The target was the energy transducer TonB from Prevotella sp.

Target sequence: MKTINCIIMLLGMCMTINAQGLKTYSAHISVMKVEKKVEDKVFDVVEQYPSFPGGEGAMFSYISNNLQYPEKAQKNGIQGRVFIKFIVEKDGSISNVEVNRSVDPDLDNEAMRVIKNMPKWNPAKQNGTEVRAYYYVPVAFRLK

Starting nanobody, numbered sequentially along its chain: EVQLVESGGGLVQAGGSLRLSCVASGISGIILFRAWYRQPPGNERDWVATIEFSSISYADSVKGRFTVSRDNAKNTLYLQMNSLEPEDTATYYCWDILNEIWGQGTLVTVSS

Folding the sequences together gives this model.
Amino acid sequence: MKTINCIIMLLGMCMTINAQGLKTYSAHISVMKVEKKVEDKVFDVVEQYPSFPGGEGAMFSYISNNLQYPEKAQKNGIQGRVFIKFIVEKDGSISNVEVNRSVDPDLDNEAMRVIKNMPKWNPAKQNGTEVRAYYYVPVAFRLK
Amino acid sequence: EVQLVESGGGLVQAGGSLRLSCVASGISGIILFRAWYRQPPGNERDWVATIEFSSISYADSVKGRFTVSRDNAKNTLYLQMNSLEPEDTATYYCWDILNEIWGQGTLVTVSS
């Protein structure tokens, strides 16, 4: 049986007085025990999902008003919906923005840009308490 | 592992009603992006309804008769089917739009 520890190495000068002679030491590992921060769970399913300020309609208006169709993709007639996955934190900030379903590199990058620039969200709630939660937003690129 | 399980299918007479359920387990996606499809015997799979956030869309053939709803806490999508007709006979499938995963299907048979 061995204990696996997340150990922070504390680099320090070890000054030991060896009264009995034996080895070891101390620069050894003045291994500083890092308090391994247990990150809060990120919920996939919640009683109350996160929401954009003003609701879903406001979210789609924000996306529509801020979305810039990449010129190359537009010229090449590339369309589709990019699904962006991210975490809404307990304070409403967005983190871990990634493409969940890709369409085209240029569309993907633009979709991520728009999501990353969103204002803070209302966080998810579980049992009346704000929690970290995954959320997914489709960003549609359609040519008229 | 992600799984979708449909239930609630069965045999019903024309004019009757059924409520289908689609329960997700082990899934990291959220229920806000789900769809119902159906495959009539010997035919291709047809779109029935989609829910994206609070927006719900229906195929013309089921509008007014079918209603989608969901229970977010249970990660469950429902399809209430009213005024069933023999042409509604099909295997009904739940589709998770985000993970692109089908359920196993539940058979609905509407007798005339």

All structures and binding effects described here were computed, not measured.

## Candidate 1: I30Y/F33M

The CDR1 mutations I30Y/F33M made predicted affinity fall sharply. The binder's I30 had rested against target Y49, Y135 and Y136, and its F33 against target F83, Y136 and P138. The mutant could not be placed reliably. Tyrosine may have been too bulky, or flexible methionine a poor substitute for a ring among aromatic neighbours, but the two effects could not be separated.

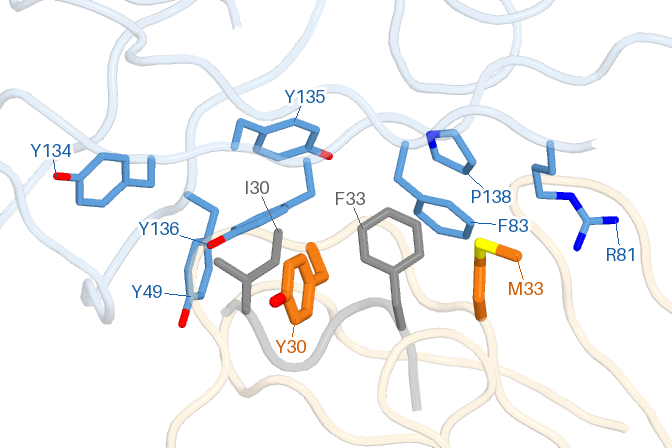
I30Y/F33M near target Y49, F83, Y135 and Y136, with old side chains in gray, new ones in orange and target residues in blue. Throughout, dashed lines are the polar contacts of just the one model drawn; only those that persist from model to model count as bonds in the text.

## Candidate 2: S28K

S28K, in CDR1, left predicted affinity about level with the starting design and was not kept. Serine had touched target D44 and made a backbone hydrogen bond to target Y136. Lysine preserved that bond but lost the D44 contact, while binder A73 lost its contact with target E47. A positive charge near an aspartate thus yielded no salt bridge.

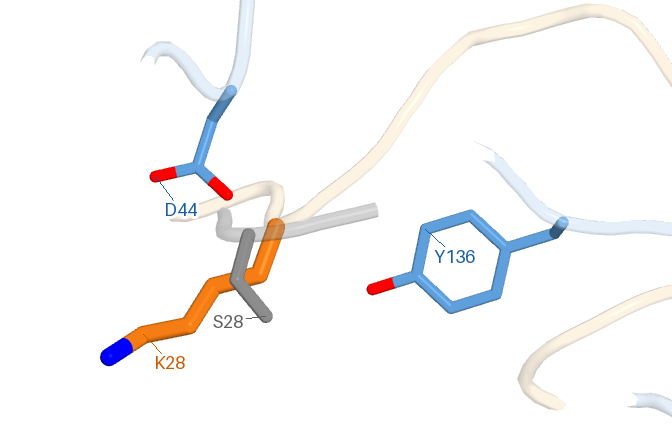
S28K beside target D44 and Y136.

## Candidate 3: F33W/S54N

With F33W/S54N, the modelled interaction became much weaker. Binder F33 had lain against target F83, Y136 and P138, and S54 in CDR2 had hydrogen-bonded to E56 on a target helix. No dependable binding geometry emerged. Both replacements were larger relatives of the originals, so crowding at either site was a possible cause.

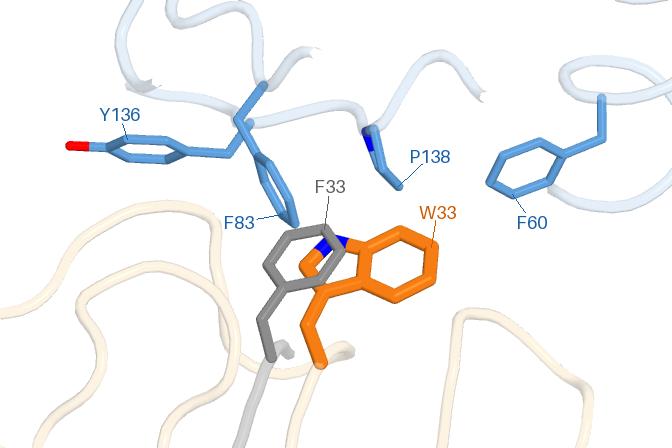
F33W among target F60, F83, Y136 and P138.

## Candidate 4: I30F/E100K

I30F/E100K was predicted to diminish binding greatly. Binder I30 had nestled among the target's tyrosines, while E100 in CDR3 had formed a salt bridge with target R101. The new contacts were uncertain, but lysine would have turned that attraction into repulsion, and phenylalanine may have fitted poorly where isoleucine sat. Either could have accounted for the loss.

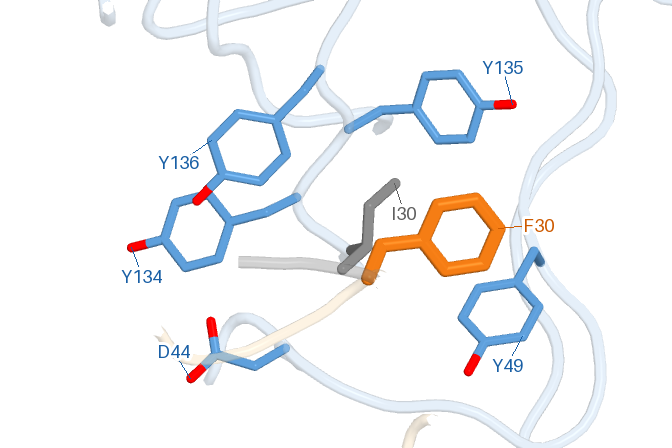
I30F near target Y49, Y135 and Y136.

## Candidate 5: S28R

Predicted affinity was essentially unchanged by S28R, and the starting sequence remained the best design so far. Arginine only grazed target D44 and Y136, the serine's former partners, and binder A73 again parted from target E47. That these losses cost so little suggested that the contacts had contributed little.

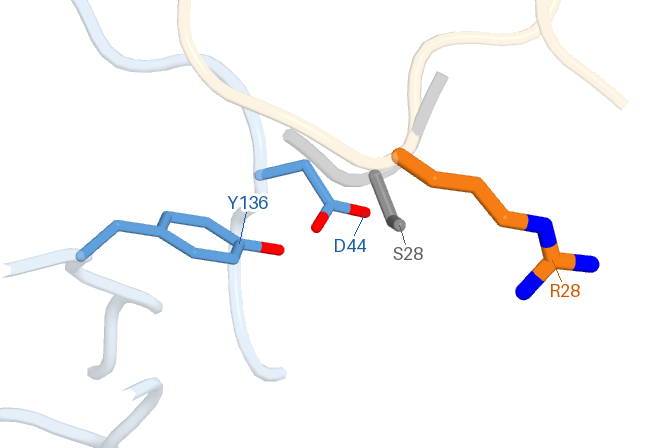
S28R with target D44 and Y136.

## Candidate 6: L32K/S54T

Predicted affinity was lower with L32K/S54T, which altered CDR1 and CDR2. Binder L32 had leaned on target Y135, and binder S54 had hydrogen-bonded to target E56. The mutant's position on the target was unresolved. Lysine may have brought a charge into a hydrophobic contact, or threonine's extra methyl group may have disturbed the hydrogen bonding.

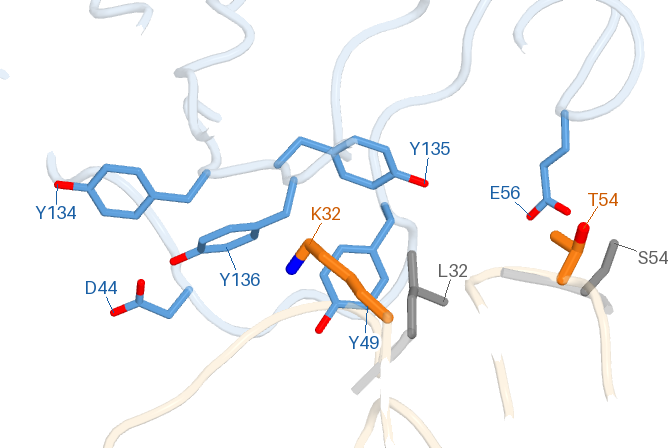
L32K/S54T laid onto the earlier design's pose, near target Y49, E56 and Y135.

## Candidate 7: S28V

The modelled interaction got weaker with S28V. Without a trustworthy placement, the fate of serine's contacts with target D44 and Y136 was unknown. Size alone seemed an unlikely cause, since lysine and arginine had been tolerated. Valine, however, branches right beside the backbone and may have constrained the CDR1 loop.

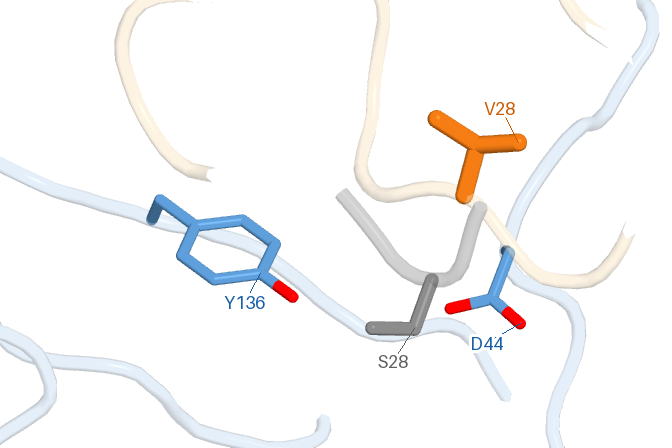
S28V next to target D44 and Y136.

## Candidate 8: S28D

S28D was predicted to diminish binding, so the starting design still stood. The mutant had no well-defined binding mode, but the serine it replaced had touched target D44. Repulsion between two aspartates was a plausible explanation, consistent with the tolerance for positive side chains here.

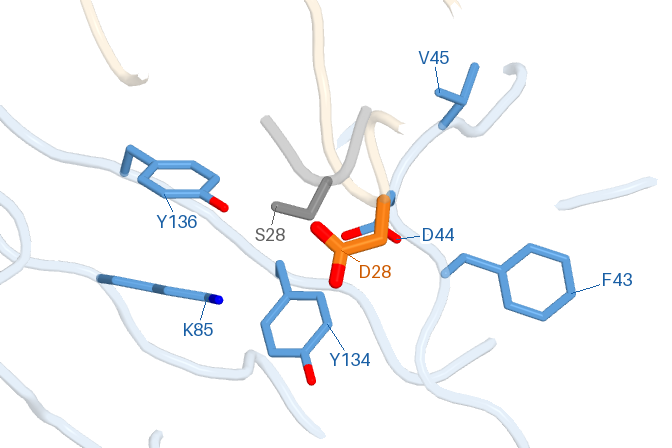
S28D superimposed on the earlier design's pose, near target D44, V45, K85 and Y136.

## Candidate 9: F53L

F53L, in CDR2, made predicted affinity rise sharply and gave a new best design so far. Phenylalanine had contacted E56, M59 and F60 on the target helix, along with target Y135 and P138. Leucine retained E56, F60 and Y135. Elsewhere, binder L32 gained a contact with target Y49, and binder A73 lost its contact with target E47.

The smaller side chain, still hydrophobic, may have let the neighbouring CDR1 settle more closely against the target. Fit apparently mattered more than the reach of a single residue.

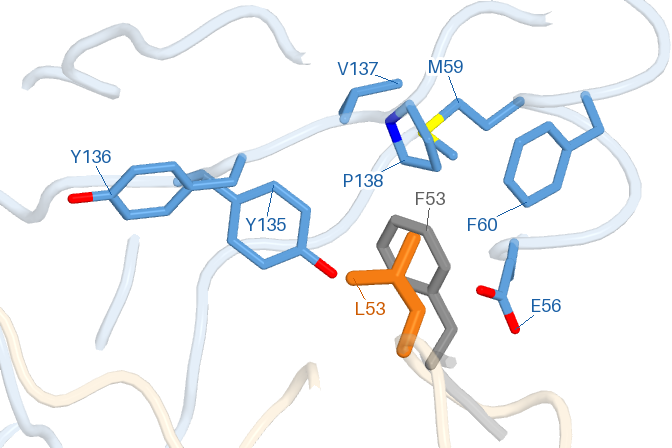
F53L among target E56, M59, F60, Y135 and P138.

## Candidate 10: I31V

Added to the F53L design, I31V strengthened the modelled interaction and was carried forward. At this CDR1 position, both isoleucine and valine merely brushed target Y49. The mutation trimmed a carbon while preserving a branched hydrophobic side chain, and the contacts did not explain the gain.

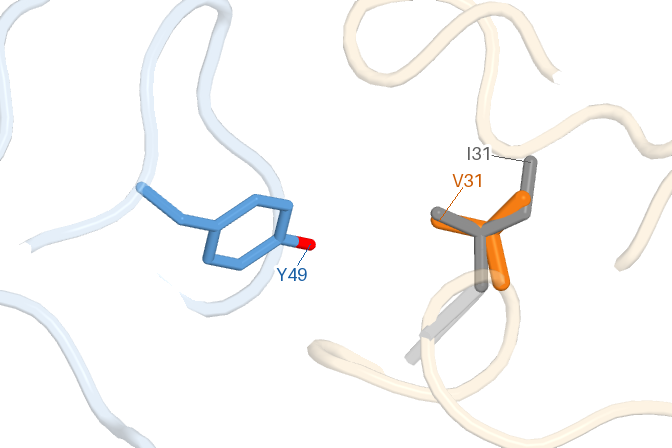
I31V beside target Y49.

## Candidate 11: S28G/G29S

S28G/G29S was predicted to boost binding, and joined I31V and F53L in the best design so far. By this stage, binder S28 had only skimmed target D44 and V45, and binder G29 had lightly touched target D44, Y49 and Y136. Afterwards, G28 grazed target Y136 and S29 had no persistent partner.

With so little direct contact, the benefit may have come from moving the flexible glycine along CDR1. Neither mutation was tested alone.

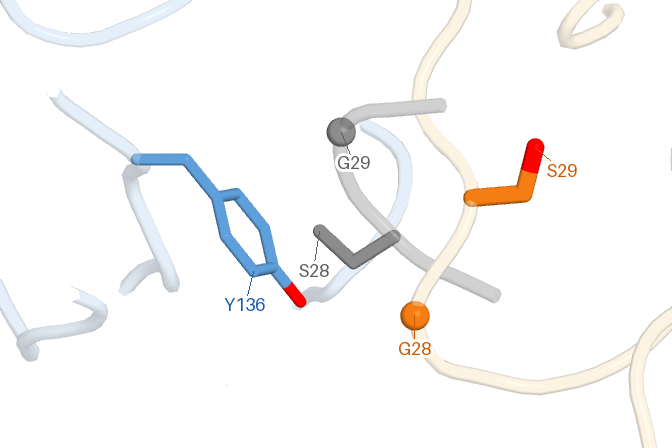
S28G/G29S near target Y136, with the old binder laid onto the new pose.

## Candidate 12: L53D/I97D

Predicted affinity fell steeply with L53D/I97D. Binder L53 had sat against target E56, F60 and Y135, while I97 in CDR3 had touched target F83 and made a backbone hydrogen bond to target R101. No reliable complex emerged. Charged groups are costly to bury against aromatic rings, and binder D53 might also have been repelled by target E56, though neither mutation could be singled out.

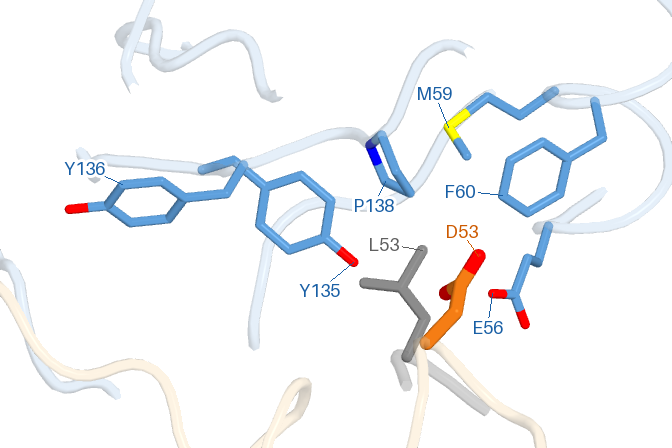
L53D overlaid on the earlier design's pose, near target E56, M59, F60 and Y135.

## Candidate 13: I27V

I27V, in CDR1, made no appreciable difference to predicted affinity and was not retained. Isoleucine had scarcely reached target D44, whereas valine lay more firmly against it. A nonpolar contact with a charged loop residue probably offered little.

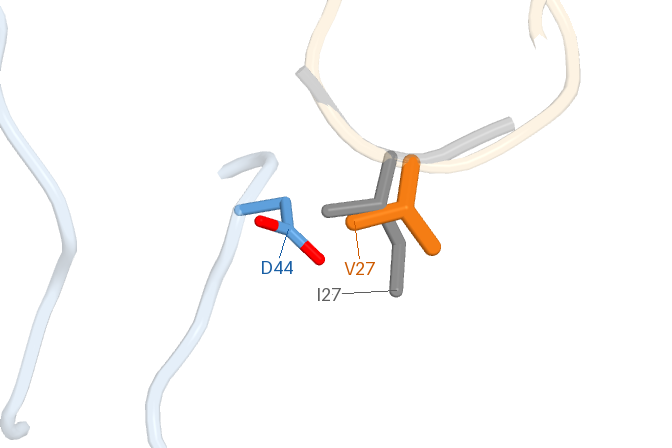
I27V next to target D44.

## Candidate 14: E52N/L98Y

With E52N/L98Y, predicted affinity was far lower than for the best design so far. In CDR2, E52 had formed a salt bridge with target R81, and neutral asparagine found no lasting partner. In CDR3, tyrosine kept leucine's contacts with target F83 and Y136 and added packing and a hydrogen bond with target N100, but lost the backbone hydrogen bond to target R101.

The new contacts apparently failed to compensate for the missing salt bridge, the missing backbone bond, or both.

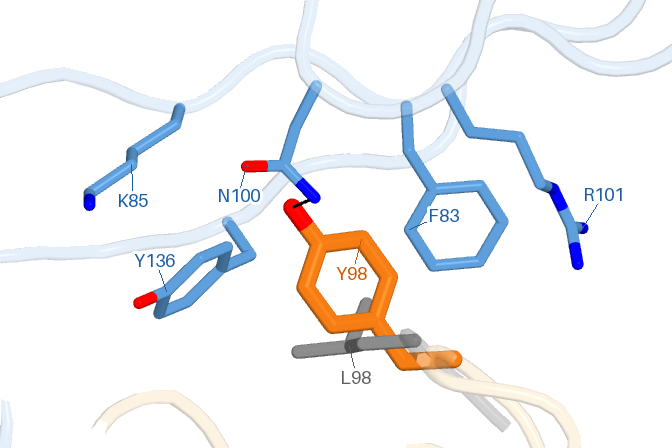
L98Y among target F83, N100, R101 and Y136.

## Candidate 15: L32F

The modelled interaction became far weaker with L32F in CDR1. Phenylalanine met the same target residues as leucine, Y49 and Y135, but the binder's framework residue N72 no longer rested against target E47. The larger ring may have nudged the binder out of position, although this modest change in contacts did not fully explain so large a loss.

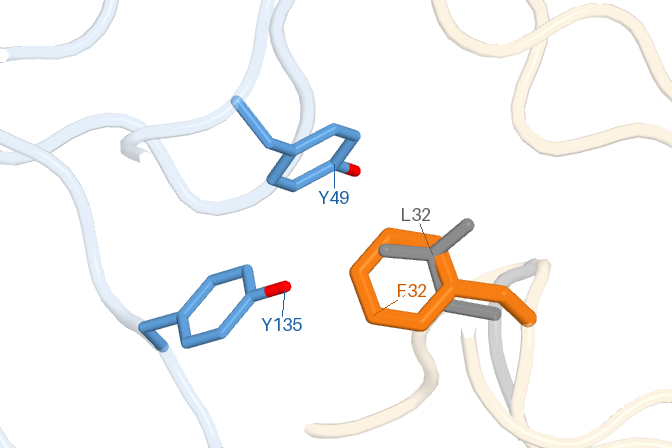
L32F with target Y49 and Y135.

## The resulting design and the target's preferences

The best design overall was candidate 11, which carried S28G/G29S/I31V/F53L. Its predicted affinity was far higher than that of the starting nanobody, and its interface was modelled with confidence.

Final sequence: EVQLVESGGGLVQAGGSLRLSCVASGIGSIVLFRAWYRQPPGNERDWVATIELSSISYADSVKGRFTVSRDNAKNTLYLQMNSLEPEDTATYYCWDILNEIWGQGTLVTVSS

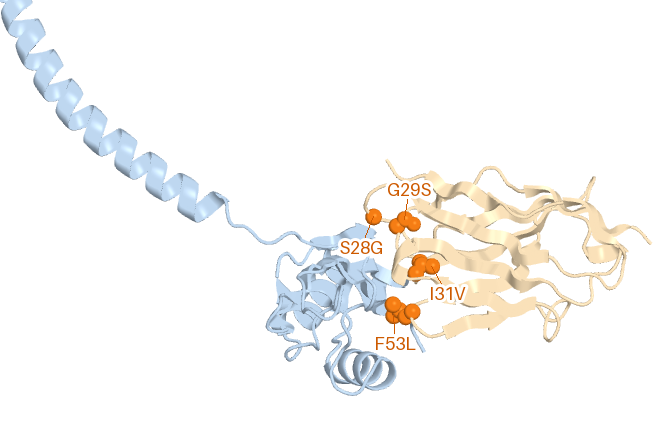
The whole final complex, with the target in pale blue, the binder in pale orange and side chains that differ from the start as orange spheres.

The predictions favored hydrophobic binder residues over the target's aromatic surface: I30, L32 and F33 in CDR1, L53 in CDR2, and I97 and L98 in CDR3. Together these covered target Y49, F60, F83, Y135, Y136 and P138. The clearest preference was for leucine over phenylalanine at binder positions 32 and 53. Evidence for the others came only from paired mutations.

Around this core, the favored design kept acidic E52 and E100 opposite target R81 and R101, and a small polar S54 hydrogen-bonded to target E56. CDR3 made backbone hydrogen bonds to target R101, while framework N72 and N75 met the target loop bearing V45, E47 and Y49. At the margin, the predictions preferred valine at binder position 31 and glycine followed by serine at 28 and 29.

They disfavored valine or aspartate at binder position 28, and gave no reward for a positive charge there. With less certainty about the individual mutations, they also argued against enlarging the core side chains, placing charges among them, or giving up either salt bridge.